Biochemist: The target is a DUF2845 domain-containing protein from Alteromonadaceae, or possibly one domain of it: MRFFGFLLFFISISALATDTTRVRNVKCKGGWVTEGTSKLEVISYCGQPKFSDITSGANMVKNEDLLFVIKRKDYIISFSGGKVTHIGMIK

The starting binder is a nanobody, numbered sequentially along its chain: EVQLQASGGGLVQPGGSLRLSCAASGITISIYFMSWYRQAPGKQREVVATILTNGETLYQDSVEGRFTISRDMAKNTVYLQMNSLKPEDTAVYFCNAINHGARYTDYWGQGTQVTVSS

Where does it sit?

Structural biologist: On the target's helical stretch from Lys39 to Cys46, with nearby loop residues Lys29, Gly30, Gly47 and Gln48, and Lys83 on a strand. All structures and binding effects here are model predictions, and experiments might disagree.

Biochemist: The first candidate is p.Leu58Val/p.Tyr104Asp. The binder's Leu58, in CDR2, rests against target Leu40 and Ile43, and its Tyr104, in CDR3, against target Lys29. What happens?

Structural biologist: It is predicted to bind worse, with no reliable placement. Valine may fall short of the hydrophobic pair, and aspartate, though opposite in charge to Lys29, lacks the ring's surface.

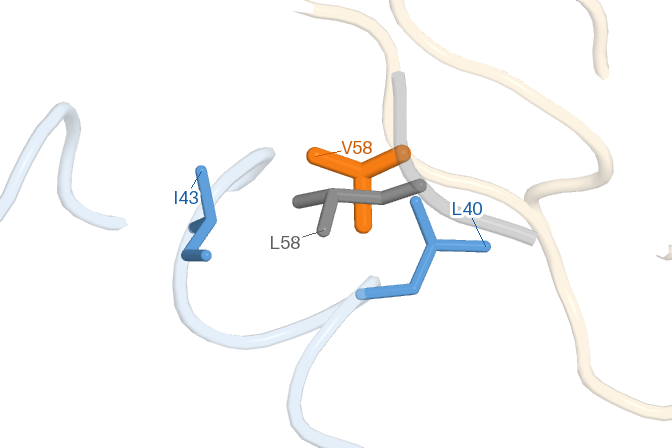
The p.Leu58Val site beside target Leu40 and Ile43, with the old side chain gray, the new one orange and target residues blue. Each close-up shows one of several predicted models, with close polar atoms joined by dashes; the discussion ignores those that don't recur across predictions.

Biochemist: And p.Phe33Lys/p.Tyr104Arg? Phe33, in CDR1, lies on target Ile43 and Gly47, and Tyr104 on Lys29.

Structural biologist: The modelled interface deteriorates, and the docking is uncertain. Trading two rings for positive charges may suit this lysine-rich target poorly.

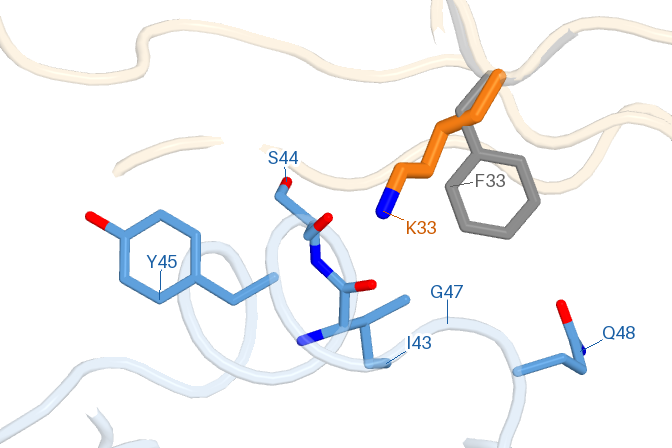
Here p.Phe33Lys is overlaid on the earlier pose, near target Ile43, Gly47 and Gln48.

Biochemist: What about p.Phe33Val/p.Leu58Ile? Both original residues touch target Ile43, with Phe33 also on Gly47 and Leu58 on Leu40.

Structural biologist: That is predicted to diminish binding, and no trustworthy pose emerges. Both replacements are hydrophobic but branch close to the backbone, so shape probably matters too.

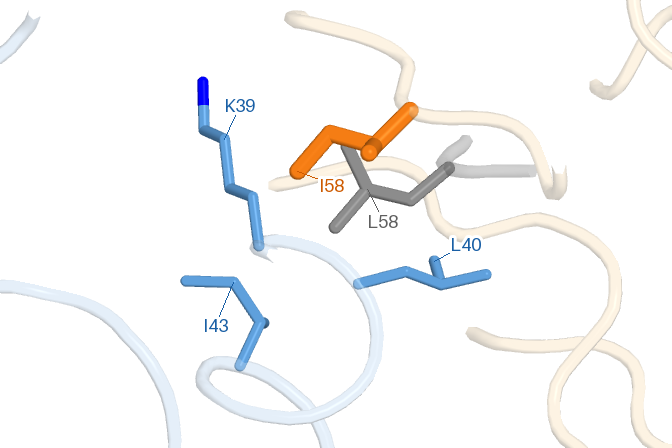
A view of p.Leu58Ile with target Lys39, Leu40 and Ile43.

Biochemist: How does p.Leu52Phe fare? Leu52, in CDR2, leans on target Ile43.

Structural biologist: It is predicted to bind worse, without a settled orientation. The ring may be too bulky where several binder side chains converge on Ile43. The starting design remains the current lead.

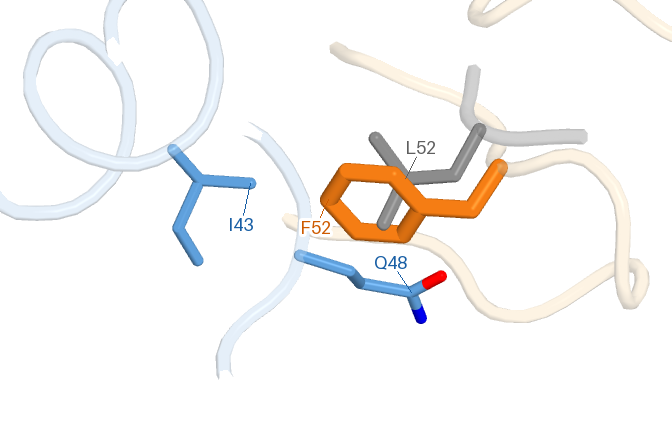
The p.Leu52Phe site with target Ile43 and Gln48.

Biochemist: Then p.Ile98Val/p.Asp106Asn, both in CDR3? Ile98 grazes target Ser44, and Asp106 has no lasting target contact.

Structural biologist: The modelled interface improves, making this the current lead. Val98 still only grazes Ser44, and Asn106 stays clear. Elsewhere, binder His100 and Tyr104 gain hydrogen bonds to the backbone of target Gly47 and Ser44, respectively, while binder Thr50 loses its bond to Ser44. CDR3 may be settling differently, though neither mutation can be credited alone.

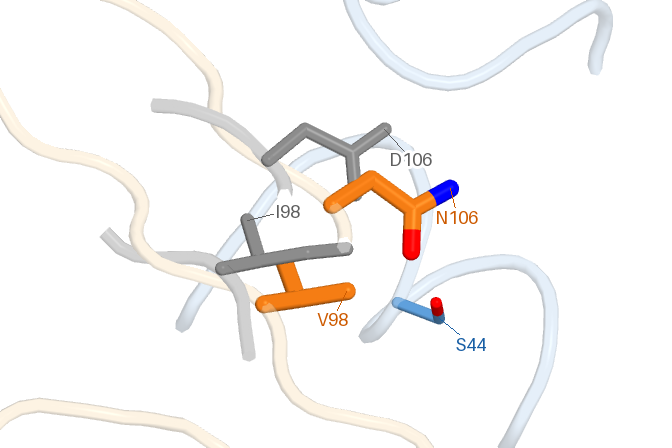
The p.Ile98Val/p.Asp106Asn sites with target Ser44.

Biochemist: What does p.Tyr59Gly/p.Tyr104Lys do to that lead? Tyr59, in CDR2, brushes target Leu40. Tyr104 now touches Lys29 and Gly30, besides bonding to the Ser44 backbone.

Structural biologist: It is predicted to bind far worse and cannot be placed reliably. Glycine may loosen CDR2, while the new lysine could be repelled by Lys29.

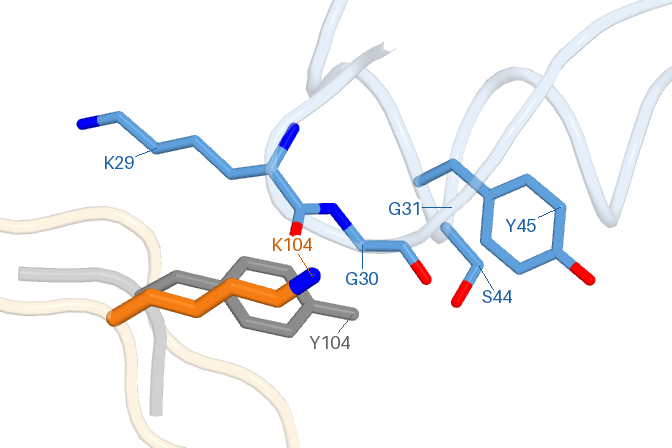
An overlay of p.Tyr104Lys on the earlier pose, with target Lys29, Gly30 and Ser44.

Biochemist: And p.His100Phe/p.Thr105Glu, in CDR3? His100 contacts target Cys46 and Gly47 and hydrogen-bonds to the Ser44 and Gly47 backbone. Thr105 has no steady partner.

Structural biologist: The pair is predicted to boost binding and joins the current lead. Phe100 gives up those bonds but covers Tyr45, Cys46 and Gly47, while Glu105 finds no partner. Binder Thr50 regains its Ser44 bond, Leu52 meets Ile43 again, and framework Asp61 forms a salt bridge with target Lys83. Phe33 leaves Ile43, and Tyr104 loses Gly30 and its Ser44 bond. A nonpolar ring plausibly suits the end of the helix, but the added negative charge may contribute too.

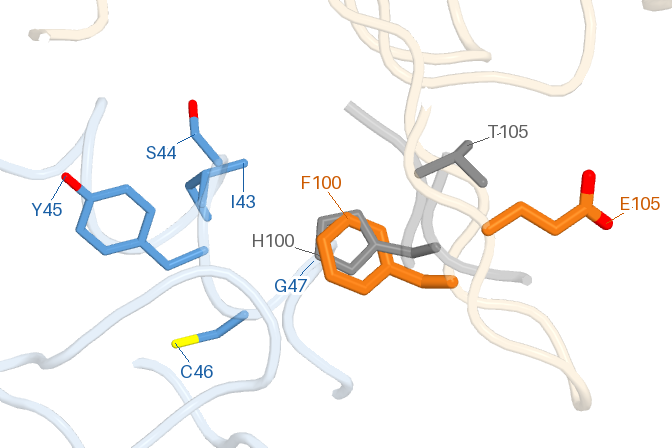
The p.His100Phe/p.Thr105Glu sites with target Ser44, Tyr45, Cys46 and Gly47.

Biochemist: How about p.Tyr59Trp/p.Tyr104Thr? Tyr59 skims target Leu40, and Tyr104 lies against Lys29.

Structural biologist: The modelled interface deteriorates sharply, leaving no dependable pose. Threonine probably cannot cover the lysine's long side chain, and tryptophan may crowd CDR2.

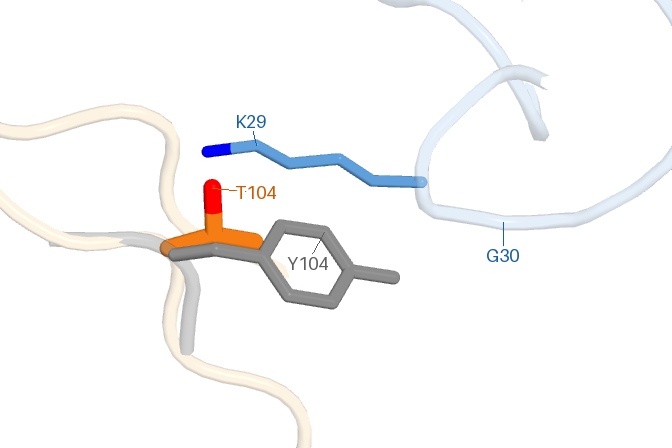
Here p.Tyr104Thr is superimposed on the earlier pose, beside target Lys29 and Gly30.

Biochemist: Take p.Leu58Ile/p.Phe100Asn. Leu58 sits on target Leu40 and Ile43, and Phe100 on Tyr45, Cys46 and Gly47. What follows?

Structural biologist: This candidate is predicted to bind much worse, and its position is unresolved. Small, polar asparagine likely leaves the ring's patch uncovered, and isoleucine may fit poorly, as suspected before.

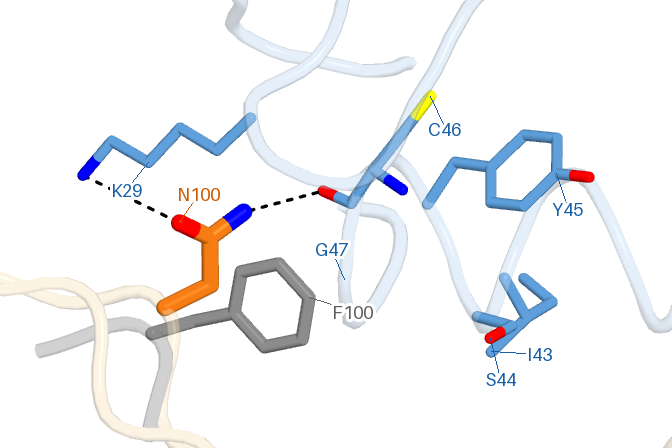
A close-up of p.Phe100Asn with target Tyr45, Cys46 and Gly47.

Biochemist: And p.Phe100Trp/p.Tyr104Gln, replacing the rings that meet target Tyr45 through Gly47 and Lys29?

Structural biologist: They are predicted to diminish binding greatly, with no convincing arrangement. Tryptophan could be oversized, or glutamine could be a poor substitute for tyrosine's flat face. The pair doesn't tell us which.

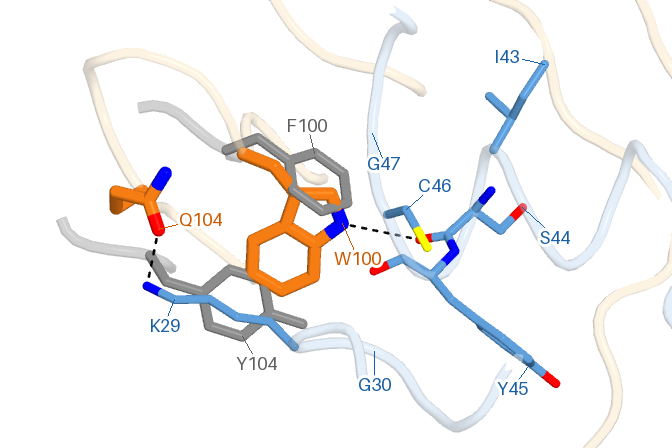
The p.Phe100Trp/p.Tyr104Gln sites with target Lys29, Tyr45, Cys46 and Gly47.

Biochemist: What of p.Ser35Arg/p.Leu58Gly? Ser35, in CDR1, lightly touches target Ser44, and Leu58 covers Leu40 and Ile43.

Structural biologist: The modelled interface deteriorates severely, and the docking is unreliable. Glycine removes a hydrophobic side chain entirely, and arginine may not fit in serine's space.

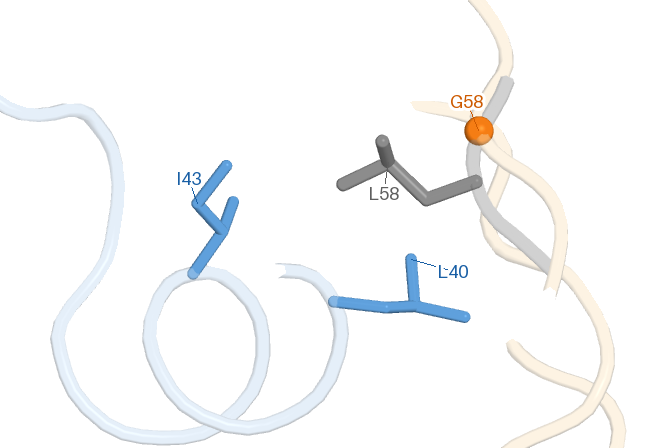
A view of p.Leu58Gly beside target Leu40 and Ile43.

Biochemist: And p.Tyr59Leu by itself? The tyrosine has only that glancing contact with target Leu40.

Structural biologist: It is predicted to bind better, so the current lead takes it on. Leu59 touches Leu40 just as lightly, so the contacts don't explain the gain. Leucine may support the local CDR2 structure.

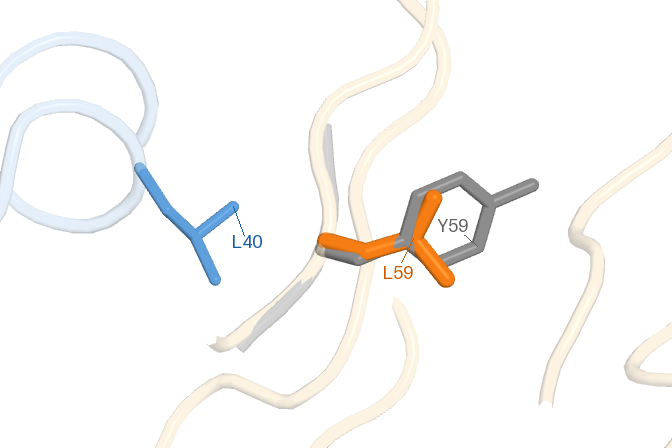
The p.Tyr59Leu site with target Leu40.

Biochemist: What about p.Phe33Ser/p.Asn54Ile? Phe33 now rests on target Gly47 and Gln48, and Asn54, in CDR2, grazes Gln48.

Structural biologist: The combination is predicted to bind far worse. Ser33 makes no steady contact, and Ile54 still only grazes Gln48. Binder Thr53 gains a hydrogen bond to Gln48, but that apparently cannot replace a ring lying over the exposed glycine backbone.

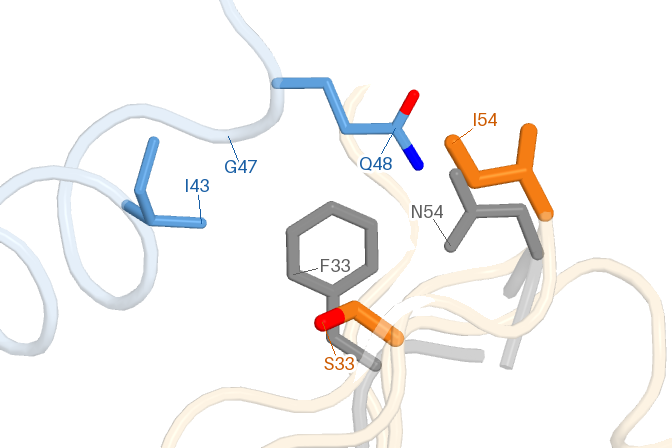
The p.Phe33Ser/p.Asn54Ile sites with target Ile43, Gly47 and Gln48.

Biochemist: Then p.Phe100Asn/p.Tyr104Phe? Phe100 covers target Tyr45 through Gly47, and Tyr104 meets Lys29.

Structural biologist: The modelled interface deteriorates markedly, with no credible pose. Asn100 again accompanies a large loss, which makes it a suspect, though tyrosine's missing hydroxyl could also matter.

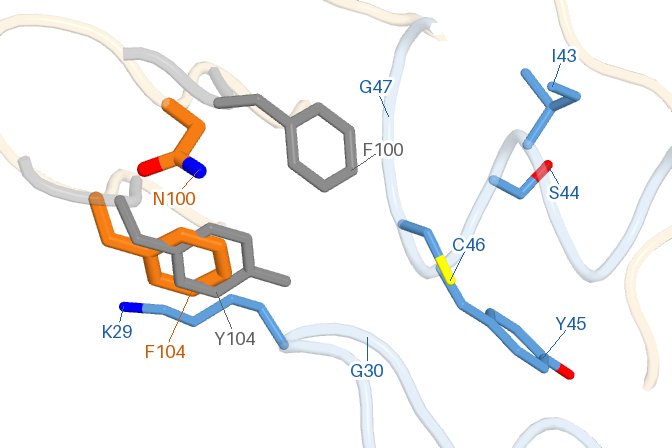
An overlay of p.Phe100Asn/p.Tyr104Phe on the earlier pose, with target Lys29, Tyr45, Cys46 and Gly47.

Biochemist: What does p.Arg103Asp do? Arg103, in CDR3, has no lasting target contact.

Structural biologist: Predicted binding is essentially unchanged, and the current lead stands. Asp103 is equally detached, which may be why reversing the charge matters so little.

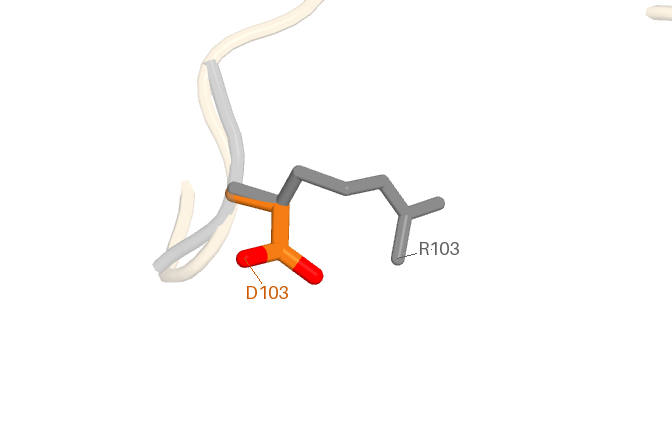
The p.Arg103Asp site, with no target residue near enough to draw.

Biochemist: And p.Asn99Asp/p.Ala102Glu/p.Arg103Asp? None of those three CDR3 residues steadily touches the target.

Structural biologist: Together they are predicted to boost binding, and all three enter the current lead. None makes a steady contact afterward either. A more acidic loop may complement the positively charged target at a distance, or adopt a more suitable shape. Since p.Arg103Asp alone is neutral, at least one of the other two seems needed.

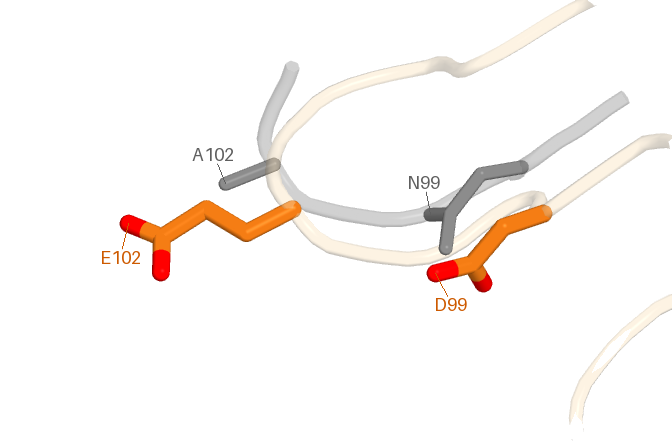
The p.Ala102Glu and p.Asn99Asp sites, with no target residue within drawing range.

Biochemist: How does p.Leu58Tyr/p.Leu59Val fare? Leu58 lies against target Leu40 and Ile43, and Leu59 brushes Leu40.

Structural biologist: It is predicted to bind much worse. Tyr58 keeps both partners and reaches Lys39 too, while Val59 still brushes Leu40, so lost contacts are not the explanation. The ring may fit awkwardly, or valine may support CDR2 less well.

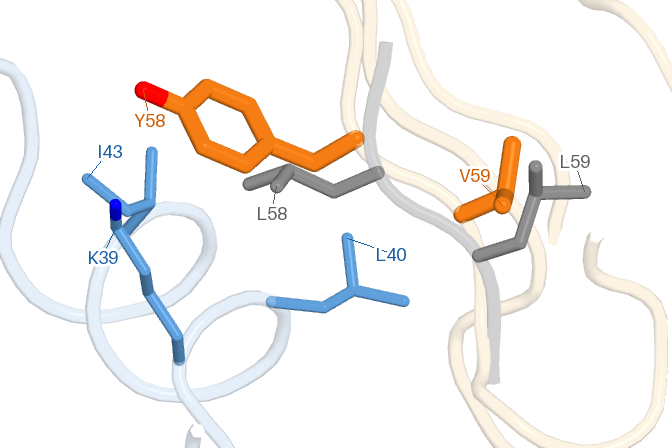
The p.Leu58Tyr/p.Leu59Val sites with target Lys39, Leu40 and Ile43.

Biochemist: And p.Leu58Trp/p.Phe100Arg/p.Tyr104Leu? Leu58 meets target Leu40 and Ile43, Phe100 meets Tyr45 through Gly47, and Tyr104 meets Lys29.

Structural biologist: The modelled interface deteriorates steeply, and no orientation can be trusted. Extra bulk at 58, positive charge at 100 and a lost ring at 104 could each contribute.

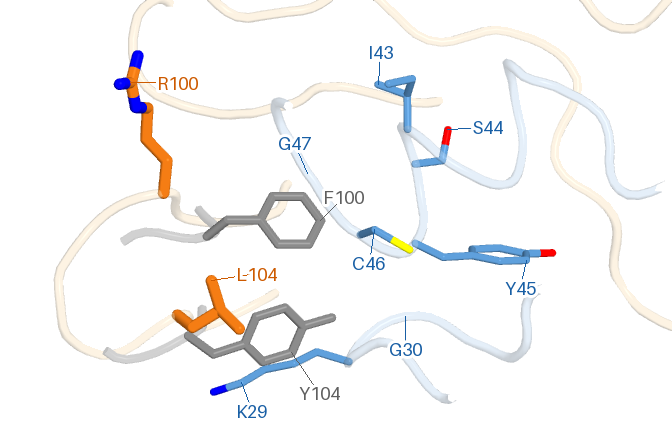
Here p.Phe100Arg/p.Tyr104Leu is laid over the earlier pose, with target Lys29, Tyr45, Cys46 and Gly47.

Biochemist: Which design comes out best overall?

Structural biologist: The one carrying p.Tyr59Leu/p.Ile98Val/p.Asn99Asp/p.His100Phe/p.Ala102Glu/p.Arg103Asp/p.Thr105Glu/p.Asp106Asn. It is predicted to bind far better than the start, with a confidently modelled interface.

Its sequence is: EVQLQASGGGLVQPGGSLRLSCAASGITISIYFMSWYRQAPGKQREVVATILTNGETLLQDSVEGRFTISRDMAKNTVYLQMNSLKPEDTAVYFCNAVDFGEDYENYWGQGTQVTVSS

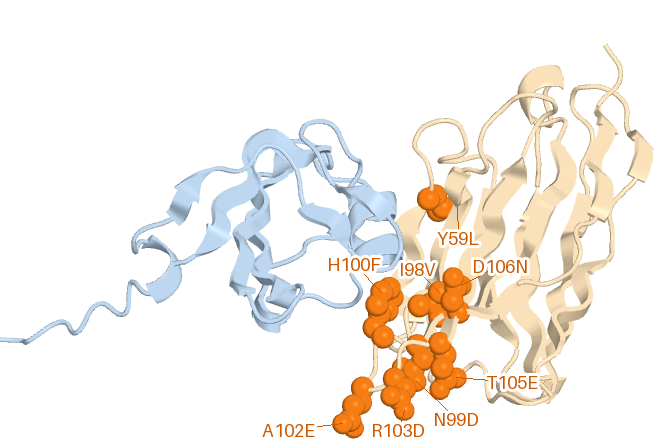
The final complex, with the target pale blue, the binder pale orange and side chains that differ from the start as orange spheres.

Biochemist: So what does this target want from a binder?

Structural biologist: The predictions favor medium-sized aliphatic side chains along the helix: binder Val47 against target Leu40 and Glu41, Leu52 against Ile43, and Leu58 against Leu40 and Ile43. They favor aromatic rings around it, with Phe33 on Gly47 and Gln48, Phe100 on Tyr45 through Gly47, and Tyr104 on Lys29. Thr50 adds a hydrogen bond to Ser44, and Asp61 a salt bridge to Lys83. Away from the main contacts, they favor leucine at 59 and a more acidic CDR3.

They argue against phenylalanine at 52, against resizing or reshaping Leu58, and against replacing the three rings, whether with small, positive or even other aromatic residues. Only the warning at 52 rests on a single mutation; the others are inferred from combinations.